# Side-chain replacements in an antibody Fv modelled against 5-hydroxyisourate hydrolase

The target was 5-hydroxyisourate hydrolase: MESKSSPLTTHVLDTASGLPAQGLCLRLSRLEDLTQQWTELRKSYTDPDGRCPGLLTAGQMKPGIYKLSFDTEAYWMKRGQESFYPYVEVVFTIAKETQKFHVPLLLSPWSYTTYRGS

The starting Fv, with heavy (HC) and light (LC) chains each numbered sequentially, was: VH: EVQLVQSGAEVKKPGESLKISCKGSGYDFAIHFLGWVRQMPGKGLEWMGDIFPLVSFTTYSEKFKVQVTISADKSISTAYLQWSSLKASDTAMYYCARTLFDDGDGMTTIYGYWGQGTLVTVSS VL: DIVMTQTPLSLSVTPGQPASISCRSSQSLSEESAKRYLHWYLQKPGQSPQLLIYKLSNRASGVPDRFSGSGSGTDFTLKISRVEAEDVGVYYCSQTLHLRTTFGQGTKVEIK

Co-folded model of the target and the binder:
């Protein structure tokens, strides 16, 4: 059986615990050119490994501006931890629908870091 | 070409401190996990821990988390494995290893590249 | 931590014959987890370990197609369809679930 690879992936690590961030709600949205409004494409939760399988399928991916919105306050509240950020959003551009993108999040209550994997 | 060059062999006495290094080249050091693996004489491989240097995200094996410190200096593309007080049982070969560059999974700990090893001998 | 148990611990093979190494995990891996977190390494005599198979069944660069990996649940297998002299060494299975790596004990493969 062959593995099916998503064209857009994320991976959330909890830098305070040193573990993957499980159960973090996230939303993927695309910016509509005509209305300049965000259209939500997917709402999901990170799995026990901090990943979100099936975040976007190959047929759904179009060139455009996308946003990953992470509901980080809810994540920290379940852990009894205050956080500086009520949520985290990462906005990025997809120029070619044939490429794969990895947009990870390294998360703590007081900071976050992202980078583009290739 | 990805290369991991480890510091040279060490001969130490119990109770002494030690910091061994692994210098990475040919890739963006900050955004790849680098792990440390112990191999005692005649024994198998034991994972000690990993570091993701960008933010010093560090994961330790339960066995080693109070015995060693894993760190990195991004400015010189170098990771470190450090003991504050060596024991004779720390005599082993220590390998550093970098993850395979596999963008499909992102942050992964599949060791595609290995250093040459650093032999540490601790004896009285 | 997930314990990986290899059998046999030592294997002596006539050149050209097949070899099979089993690896059992202490915890069942889903099909998705195995395809992400189950790997095999080879350490030839006097050398550093090298990646052989990753993500259950993918061969690392430069690894001949006589090597294959498979399995599900708790049972995983590395097969060598025809063992050659250069295949001697110690083979390790490995899992990396939850960013925590464990290795099997190793299987030493020798030529008769």
């Amino acid at each position: 059986m062959e593995s099916k690879s998503s064209p857009l992936t994320t991976h959330v690590l909890d830098t305070a615990s040193g573990l993957p961030a499980q159960g973090l709600c996230l939303r993927l949205s695309r910016l509509e050119d005509l209305t300049q409004q965000w259209t939500e494409l997917r709402k999901s939760y990170t799995d026990p490994d901090g990943r979100c399988p099936g975040l976007l399928t190959a047929g759904q991916m179009k060139p455009g501006i996308y946003k990953l919105s992470f509901d980080t306050e809810a994540y920290w509240m379940k852990r009894g931890q205050e956080s500086f950020y009520p949520y985290v959003e990462v906005v990025f551009t997809i120029a070619k629908e044939t490429q794969k993108f990895h947009v990870p999040l390294l998360l703590s209550p007081w900071s976050y870091t992202t980078y583009r994997g290739s | 070409e990805v290369q991991l060059v480890q510091s040279g062999a060490e001969v130490k006495k119990p109770g002494e401190s030690l910091k061994i290094s692994c210098k990475g080249s040919g890739y963006d050091f900050a955004i790849h996990f680098l792990g440390w693996v112990r191999q005692m004489p005649g024994k198998g491989l034991e994972w000690m821990g990993d570091i993701f240097p960008l933010v010093s995200f560090t994961t330790y094996s339960e066995k080693f988390k109070v015995q060693v410190t894993i760190s990195a200096d991004k400015s010189i593309s170098t990771a470190y494995l450090q003991w504050s007080s060596l024991k004779a049982s720390d005599t082993a070969m220590y390998y550093c290893a970098r993850t395979l560059f596999d963008d499909g999974d992102g942050m992964t700990t599949i060791y595609g590249y290995w250093g040459q090893g650093t032999l540490v001998t601790v004896s009285s | 931590d997930i314990v990986m148990t290899q059998t046999p611990l030592s294997l002596s093979v006539t050149p050209g014959q097949p070899a099979s190494i089993s690896c059992r995990s202490s915890q069942s891996l889903s099909e998705e987890s195995a395809k992400r977190y189950l790997h095999w390494y080879l350490q030839k005599p006097g050398q550093s370990p090298q990646l052989l198979i990753y993500k259950l069944s993918n061969r690392a660069s430069g690894v001949p197609d006589r090597f294959s990996g498979s399995g599900s649940g708790t049972d995983f297998t590395l097969k060598i369809s025809r063992v050659e002299a250069e295949d001697v060494g110690v083979y390790y299975c490995s899992q990396t679930l939850h960013l925590r790596t464990t290795f099997g004990q190793g299987t030493k493969v020798e030529i008769k």

All structures and effects on binding were model predictions, and none was measured.

(1) HC Asp103Tyr was predicted to be strongly deleterious. This CDR-H3 aspartate had only grazed target His102, so its contacts did not explain the loss, and the variant could not be placed reliably. Either the added bulk or the missing charge may have been responsible.

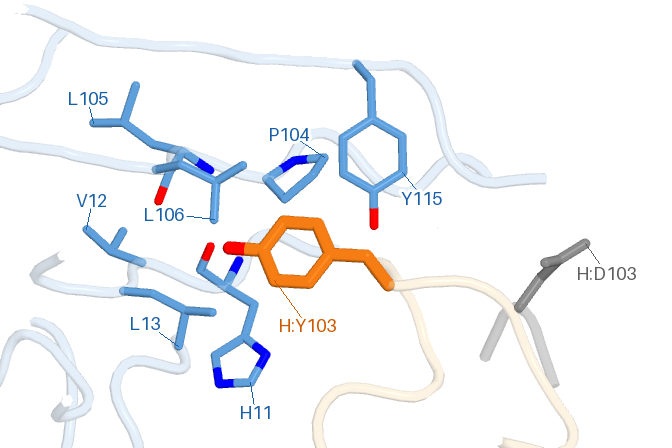
HC Asp103Tyr overlaid on the incumbent's pose, with the old side chain gray, the new one orange and target residues, including His11, Pro104 and Tyr115, blue. Dashes in these pictures mark polar contacts in a single prediction; a bond that most other predictions lack is treated as absent in the text.

(2) Predicted binding was reduced by HC Phe57Leu/Gly106Pro/Gly112Ala with LC His98Asn. HC Phe57 had rested against target Leu13, Thr15 and Gly18, while LC His98 had touched target Pro48 and hydrogen-bonded to Asp49. The glycines had made little or no contact. No dependable complex emerged, and no single replacement could be blamed.

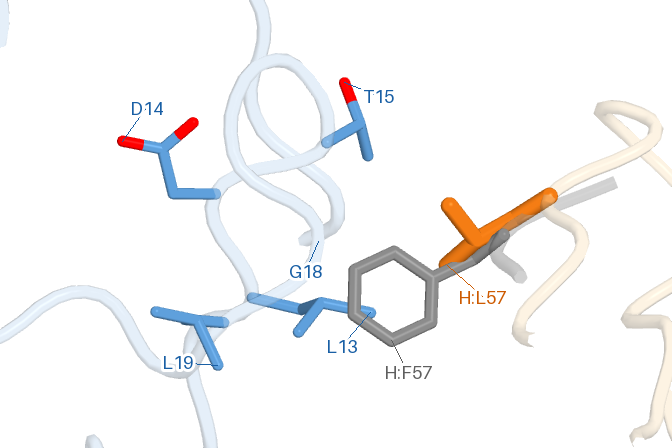
HC Phe57Leu beside target Leu13, Thr15 and Gly18.

(3) HC Thr58His was predicted to be neutral and was not retained. Both side chains merely brushed target Gly18, suggesting that this CDR-H2 position contributed little.

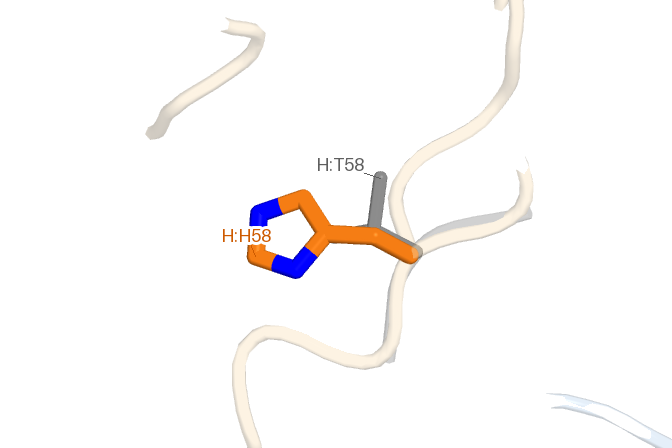
HC Thr58His, with no target residue near enough to draw.

(4) HC Phe33Trp/Gly112Ala with LC Lys35Asn/His98Asn was computed to be highly unfavorable. Of the original residues, only LC His98 had engaged the target substantially, although HC Phe33 had lightly touched target Leu13. The variant's binding mode was uncertain, leaving the cause unresolved.

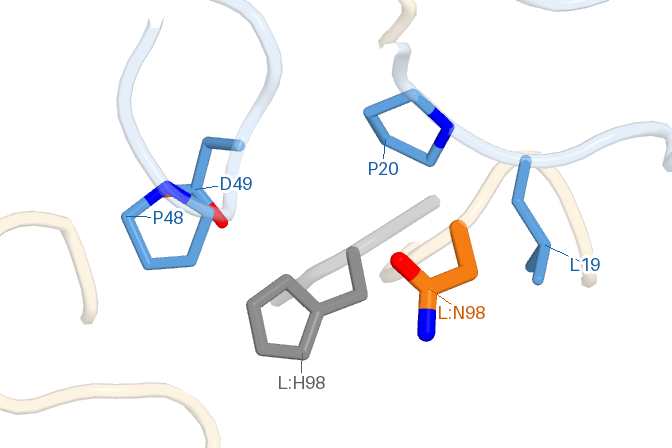
LC His98Asn near target Leu19, Pro20, Pro48 and Asp49.

(5) HC Met107Leu reduced predicted binding. The methionine had lain against target His11 and Leu13, with a backbone hydrogen bond to target Arg51. The variant gave no trustworthy structure, but the shorter, branched leucine may have lacked the reach to cover this patch.

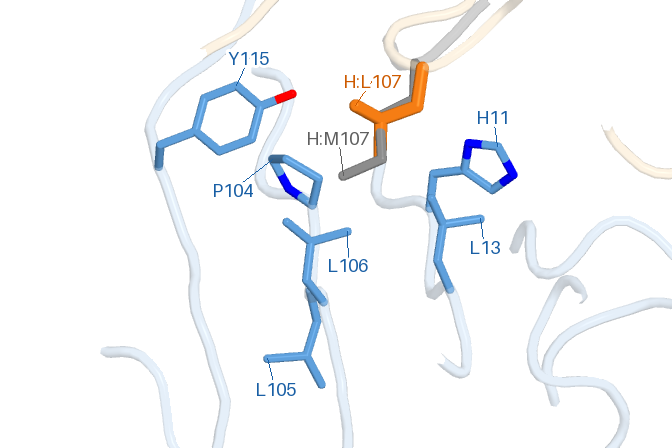
HC Met107Leu among target His11, Leu13, Pro104 and Leu106.

(6) With HC Thr58Ser, predicted binding was essentially unchanged, and the starting design remained the incumbent. A marginal contact with target Gly18 disappeared, as did the backbone hydrogen bond from HC Met107 to target Arg51, so neither seemed essential.

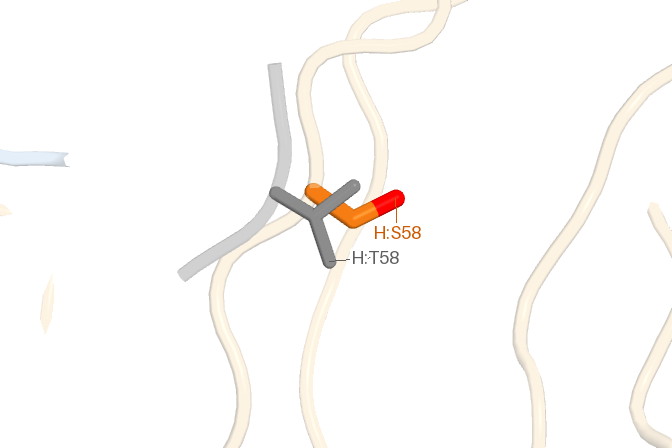
HC Thr58Ser, with no target residue within drawing range.

(7) HC Ile31Asp/Thr59Asn/Phe101Tyr/Gly106Leu was predicted to be markedly deleterious. HC Ile31 had leaned on target Tyr115, whereas the other three had made only glancing contacts. A charge beside that aromatic ring, or lost glycine flexibility in CDR-H3, could have been costly, but the effects were inseparable and the new geometry uncertain.

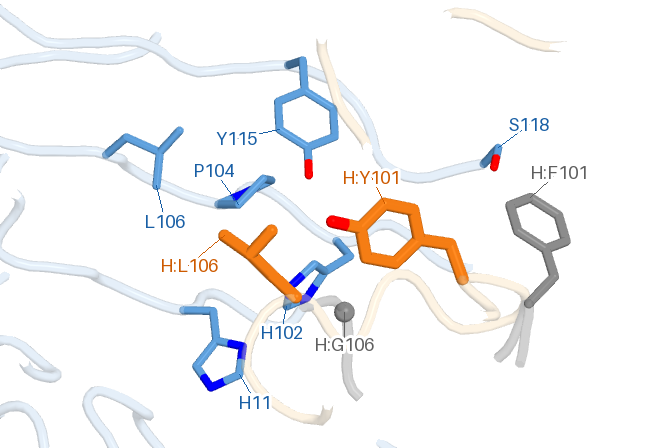
HC Gly106Leu/Phe101Tyr near target His11, His102, Tyr115 and Ser118.

(8) HC Met107Phe improved predicted binding and gave a new incumbent. Phenylalanine kept the contacts with target His11 and Leu13 and extended to Pro104, Leu106 and Tyr115. Its backbone hydrogen bond went to target His11 instead of Arg51, which gained a salt bridge with HC Asp105. The broad ring probably covered this largely nonpolar patch more fully.

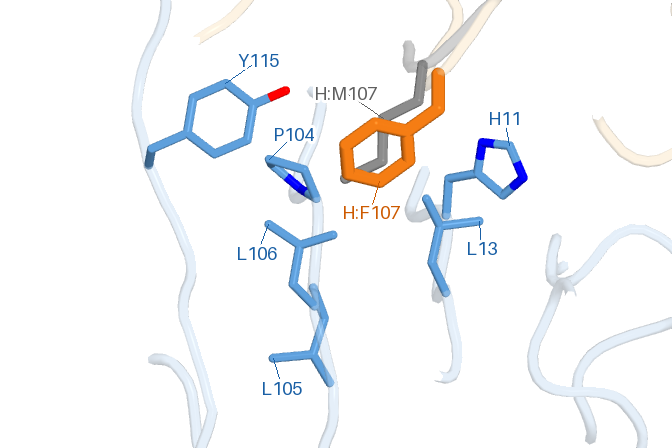
HC Met107Phe with target His11, Leu13, Pro104, Leu106 and Tyr115.

(9) LC Tyr37Trp was computed to be strongly unfavorable. The tyrosine had hydrogen-bonded to target Asp49 and Arg51, and the variant had no credible placement. Tryptophan is larger and lacks a hydroxyl able both to donate and to accept hydrogen bonds, which plausibly made it a poor match for this charged pair.

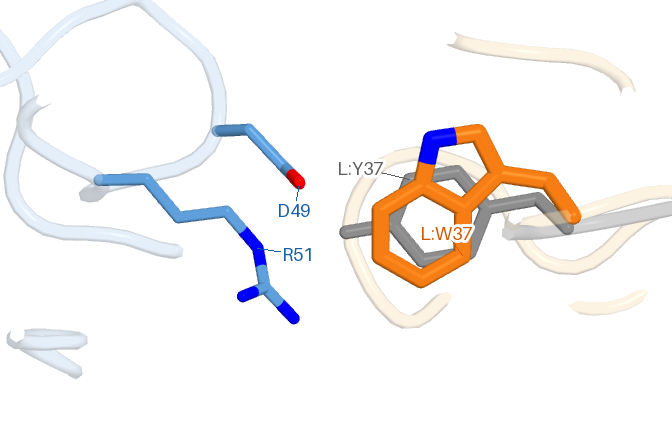
LC Tyr37Trp overlaid on the incumbent's pose, beside target Asp49 and Arg51.

(10) HC Thr59Val was predicted to be beneficial and was carried forward alongside HC Phe107. Exchanging a hydroxyl for a methyl left the faint contact with target Gly18 as it was, while HC Ile31 gained packing against target Gly117. The local contacts did not explain the improvement.

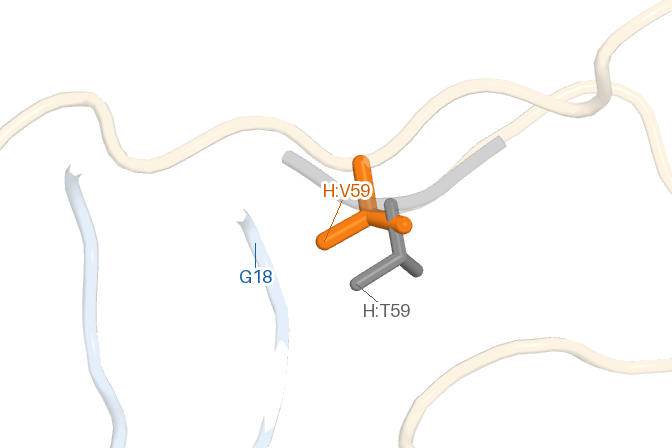
HC Thr59Val beside target Gly18.

(11) HC Phe52Arg with LC Glu32Asp/Arg36His/Leu99Tyr greatly reduced predicted binding. HC Phe52 had covered target Leu106 and Tyr115, and LC Leu99 had met target Leu13 and Leu19. LC Glu32 and Arg36 had each sat near a like charge, target Asp47 and Arg51 respectively. More polar groups on the two hydrophobic patches may have outweighed any relief of repulsion, although no reliable structure supported this reading.

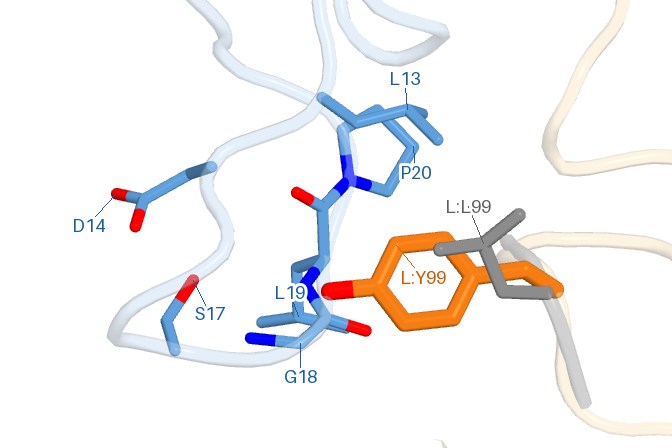
LC Leu99Tyr overlaid on the incumbent's pose, near target Leu13, Leu19 and Pro20.

(12) HC Phe101Asp/Phe107Met/Tyr111Leu with LC His98Asn was computed to be favorable and became the incumbent. HC Asp101 just reached target Ser118, where phenylalanine had made no stable contact, and HC position 111 stayed off the interface. The restored methionine touched target His11, Leu13, Pro104 and Leu106, giving up the Tyr115 contact and the backbone bond to His11. LC position 98 shifted from target Pro20, Pro48 and Asp49 to Leu19.

Elsewhere, HC Gly104 gained a main-chain hydrogen bond with target Ser118, HC Asp105 gained packing and a hydrogen bond with target His11, and LC Arg36 no longer lay near target Arg51. HC Ile31 lost target Gly117, and HC Asp105 its backbone bond to target Arg51. Better polar pairing and less repulsion may explain the gain, but no one replacement could be credited.

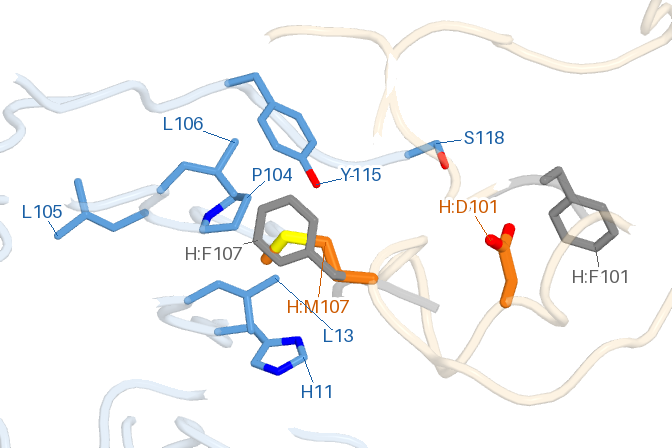
HC Phe107Met/Phe101Asp with target His11, Leu13, Pro104, Leu106 and Ser118.

(13) Predicted binding was sharply reduced by HC Asp103Gln/Asp105Thr with LC Arg36His/Arg100Ser. HC position 103 traded a salt bridge with target Lys100 and a hydrogen bond to Ser5 for contacts with target Thr9 and His102. HC Thr105 kept only packing against target His102, losing the aspartate's hydrogen bonds and its salt bridge with target Arg51. Both LC positions disengaged, removing the salt bridge from Arg36 to target Asp47 and the bond from Arg100 to the target Gly18 backbone. The collective loss of charge pairing was the likely cause.

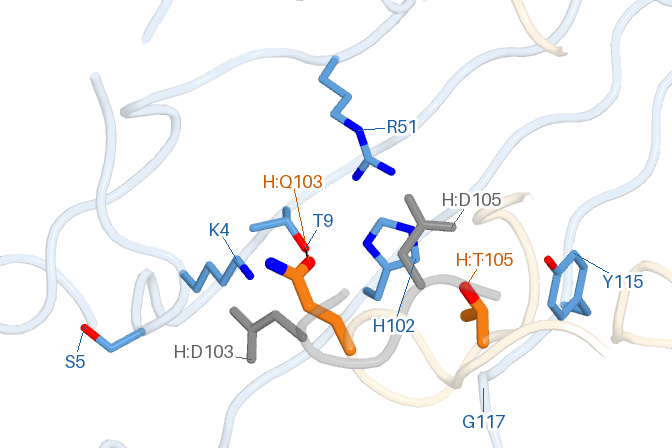
HC Asp105Thr/Asp103Gln among target Ser5, Thr9, Arg51 and His102.

(14) HC Phe33Lys was predicted to be deleterious. The ring had packed against target Leu13 in the incumbent, whereas lysine found no lasting partner. HC Met107 also lost target His11, and LC Arg36 left target Asp47 to lie against the like-charged Arg51. Removing a hydrophobic support apparently disturbed the wider interface.

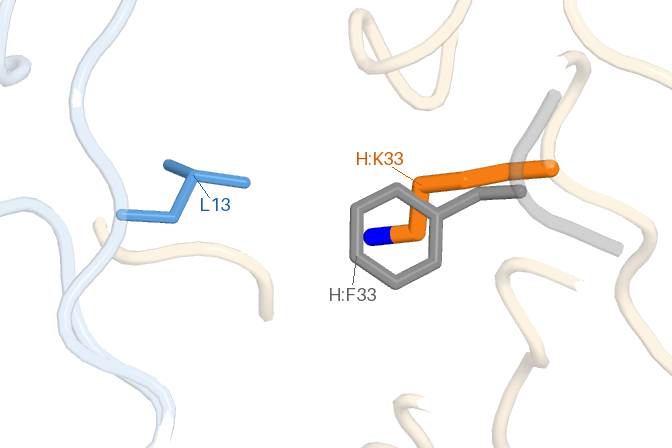
HC Phe33Lys beside target Leu13.

(15) HC Val55Ile/Val59Ile with LC Asn98Arg/Leu99Phe was computed to be very unfavorable. HC Ile55 kept target Leu106 but lost Thr113, and HC Ile59 still only skimmed target Gly18. Both LC positions left target Leu19, with Arg98 reaching target Pro20 and the Pro48 backbone, and Phe99 adding target His11. Although HC Asp101 gained a hydrogen bond to target Ser118, HC Leu54 and Asp105 lost packing, and LC Arg36 again exchanged target Asp47 for Arg51. Together, the larger side chains may have displaced a close fit.

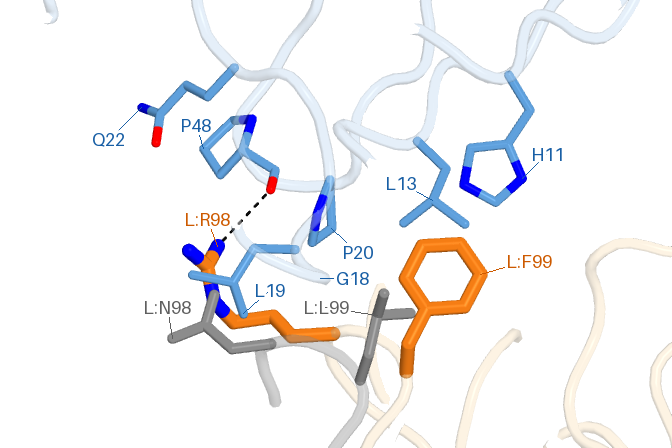
LC Leu99Phe/Asn98Arg near target His11, Leu13, Leu19, Pro20 and Pro48.

(16) HC Met107Phe, repeated in the newer background, was predicted to be neutral and was not kept. The ring added target Leu105 and Tyr115, and the backbone bond to target His11 returned. However, HC Gly104 lost its bond with target Ser118, and HC Asp105 exchanged target His11 for a backbone bond to Arg51. LC Arg36 gained a salt bridge with target Asp49 but approached Arg51. Gains and losses seemingly cancelled, so the ring's value appeared to depend on its surroundings.

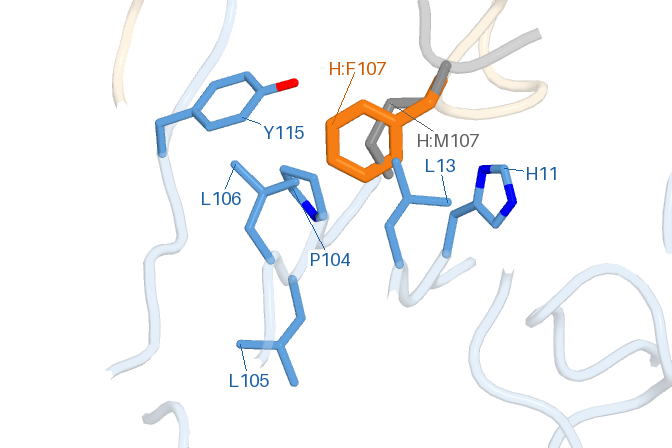
HC Met107Phe with target His11, Leu13, Leu105, Leu106 and Tyr115.

The best design was variant 12, which differed from the start by HC Thr59Val/Phe101Asp/Tyr111Leu and LC His98Asn. Its predicted binding was greatly improved over the start, and its interface was modelled with confidence.

Its sequence was: VH: EVQLVQSGAEVKKPGESLKISCKGSGYDFAIHFLGWVRQMPGKGLEWMGDIFPLVSFTVYSEKFKVQVTISADKSISTAYLQWSSLKASDTAMYYCARTLDDDGDGMTTILGYWGQGTLVTVSS VL: DIVMTQTPLSLSVTPGQPASISCRSSQSLSEESAKRYLHWYLQKPGQSPQLLIYKLSNRASGVPDRFSGSGSGTDFTLKISRVEAEDVGVYYCSQTLNLRTTFGQGTKVEIK

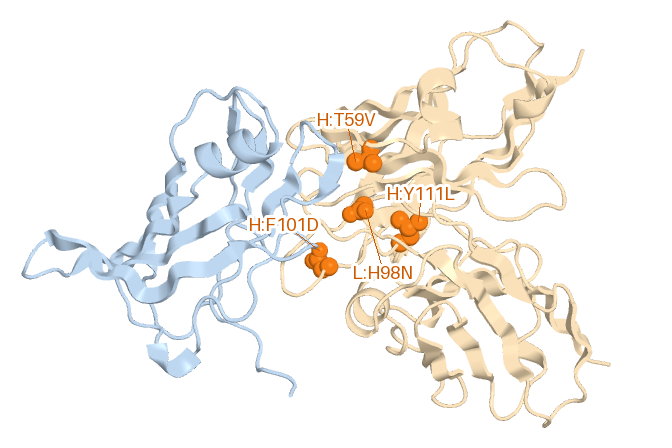
The final complex, with the target pale blue, the binder pale orange and side chains differing from the start as orange spheres.

Overall, the predictions favored a hydrophobic center bordered by matched charges. Aromatic or aliphatic side chains at HC Ile31, Phe52, Leu54 and Val55 covered target Leu106, Thr113 and Tyr115, while HC Phe33, HC Phe57 and LC Leu99 gathered around target Leu13. HC position 107 was suited by methionine or phenylalanine, and valine was preferred to threonine at HC position 59. At the border, the favored arrangement paired HC Asp102 and Asp105 with target Arg51, HC Asp103 with target Lys100, and LC Arg36 with target Asp47. LC Tyr37 and Arg100 supplied hydrogen bonds to target Asp49 and Gly18, respectively.

Among single replacements, the predictions argued against HC Tyr103, Leu107 and Lys33 and against LC Trp37, while the changes at HC position 58 made little difference. Less specifically, the combined variants argued against stripping the charged contacts, enlarging several interface residues at once, or bringing LC Arg36 close to target Arg51.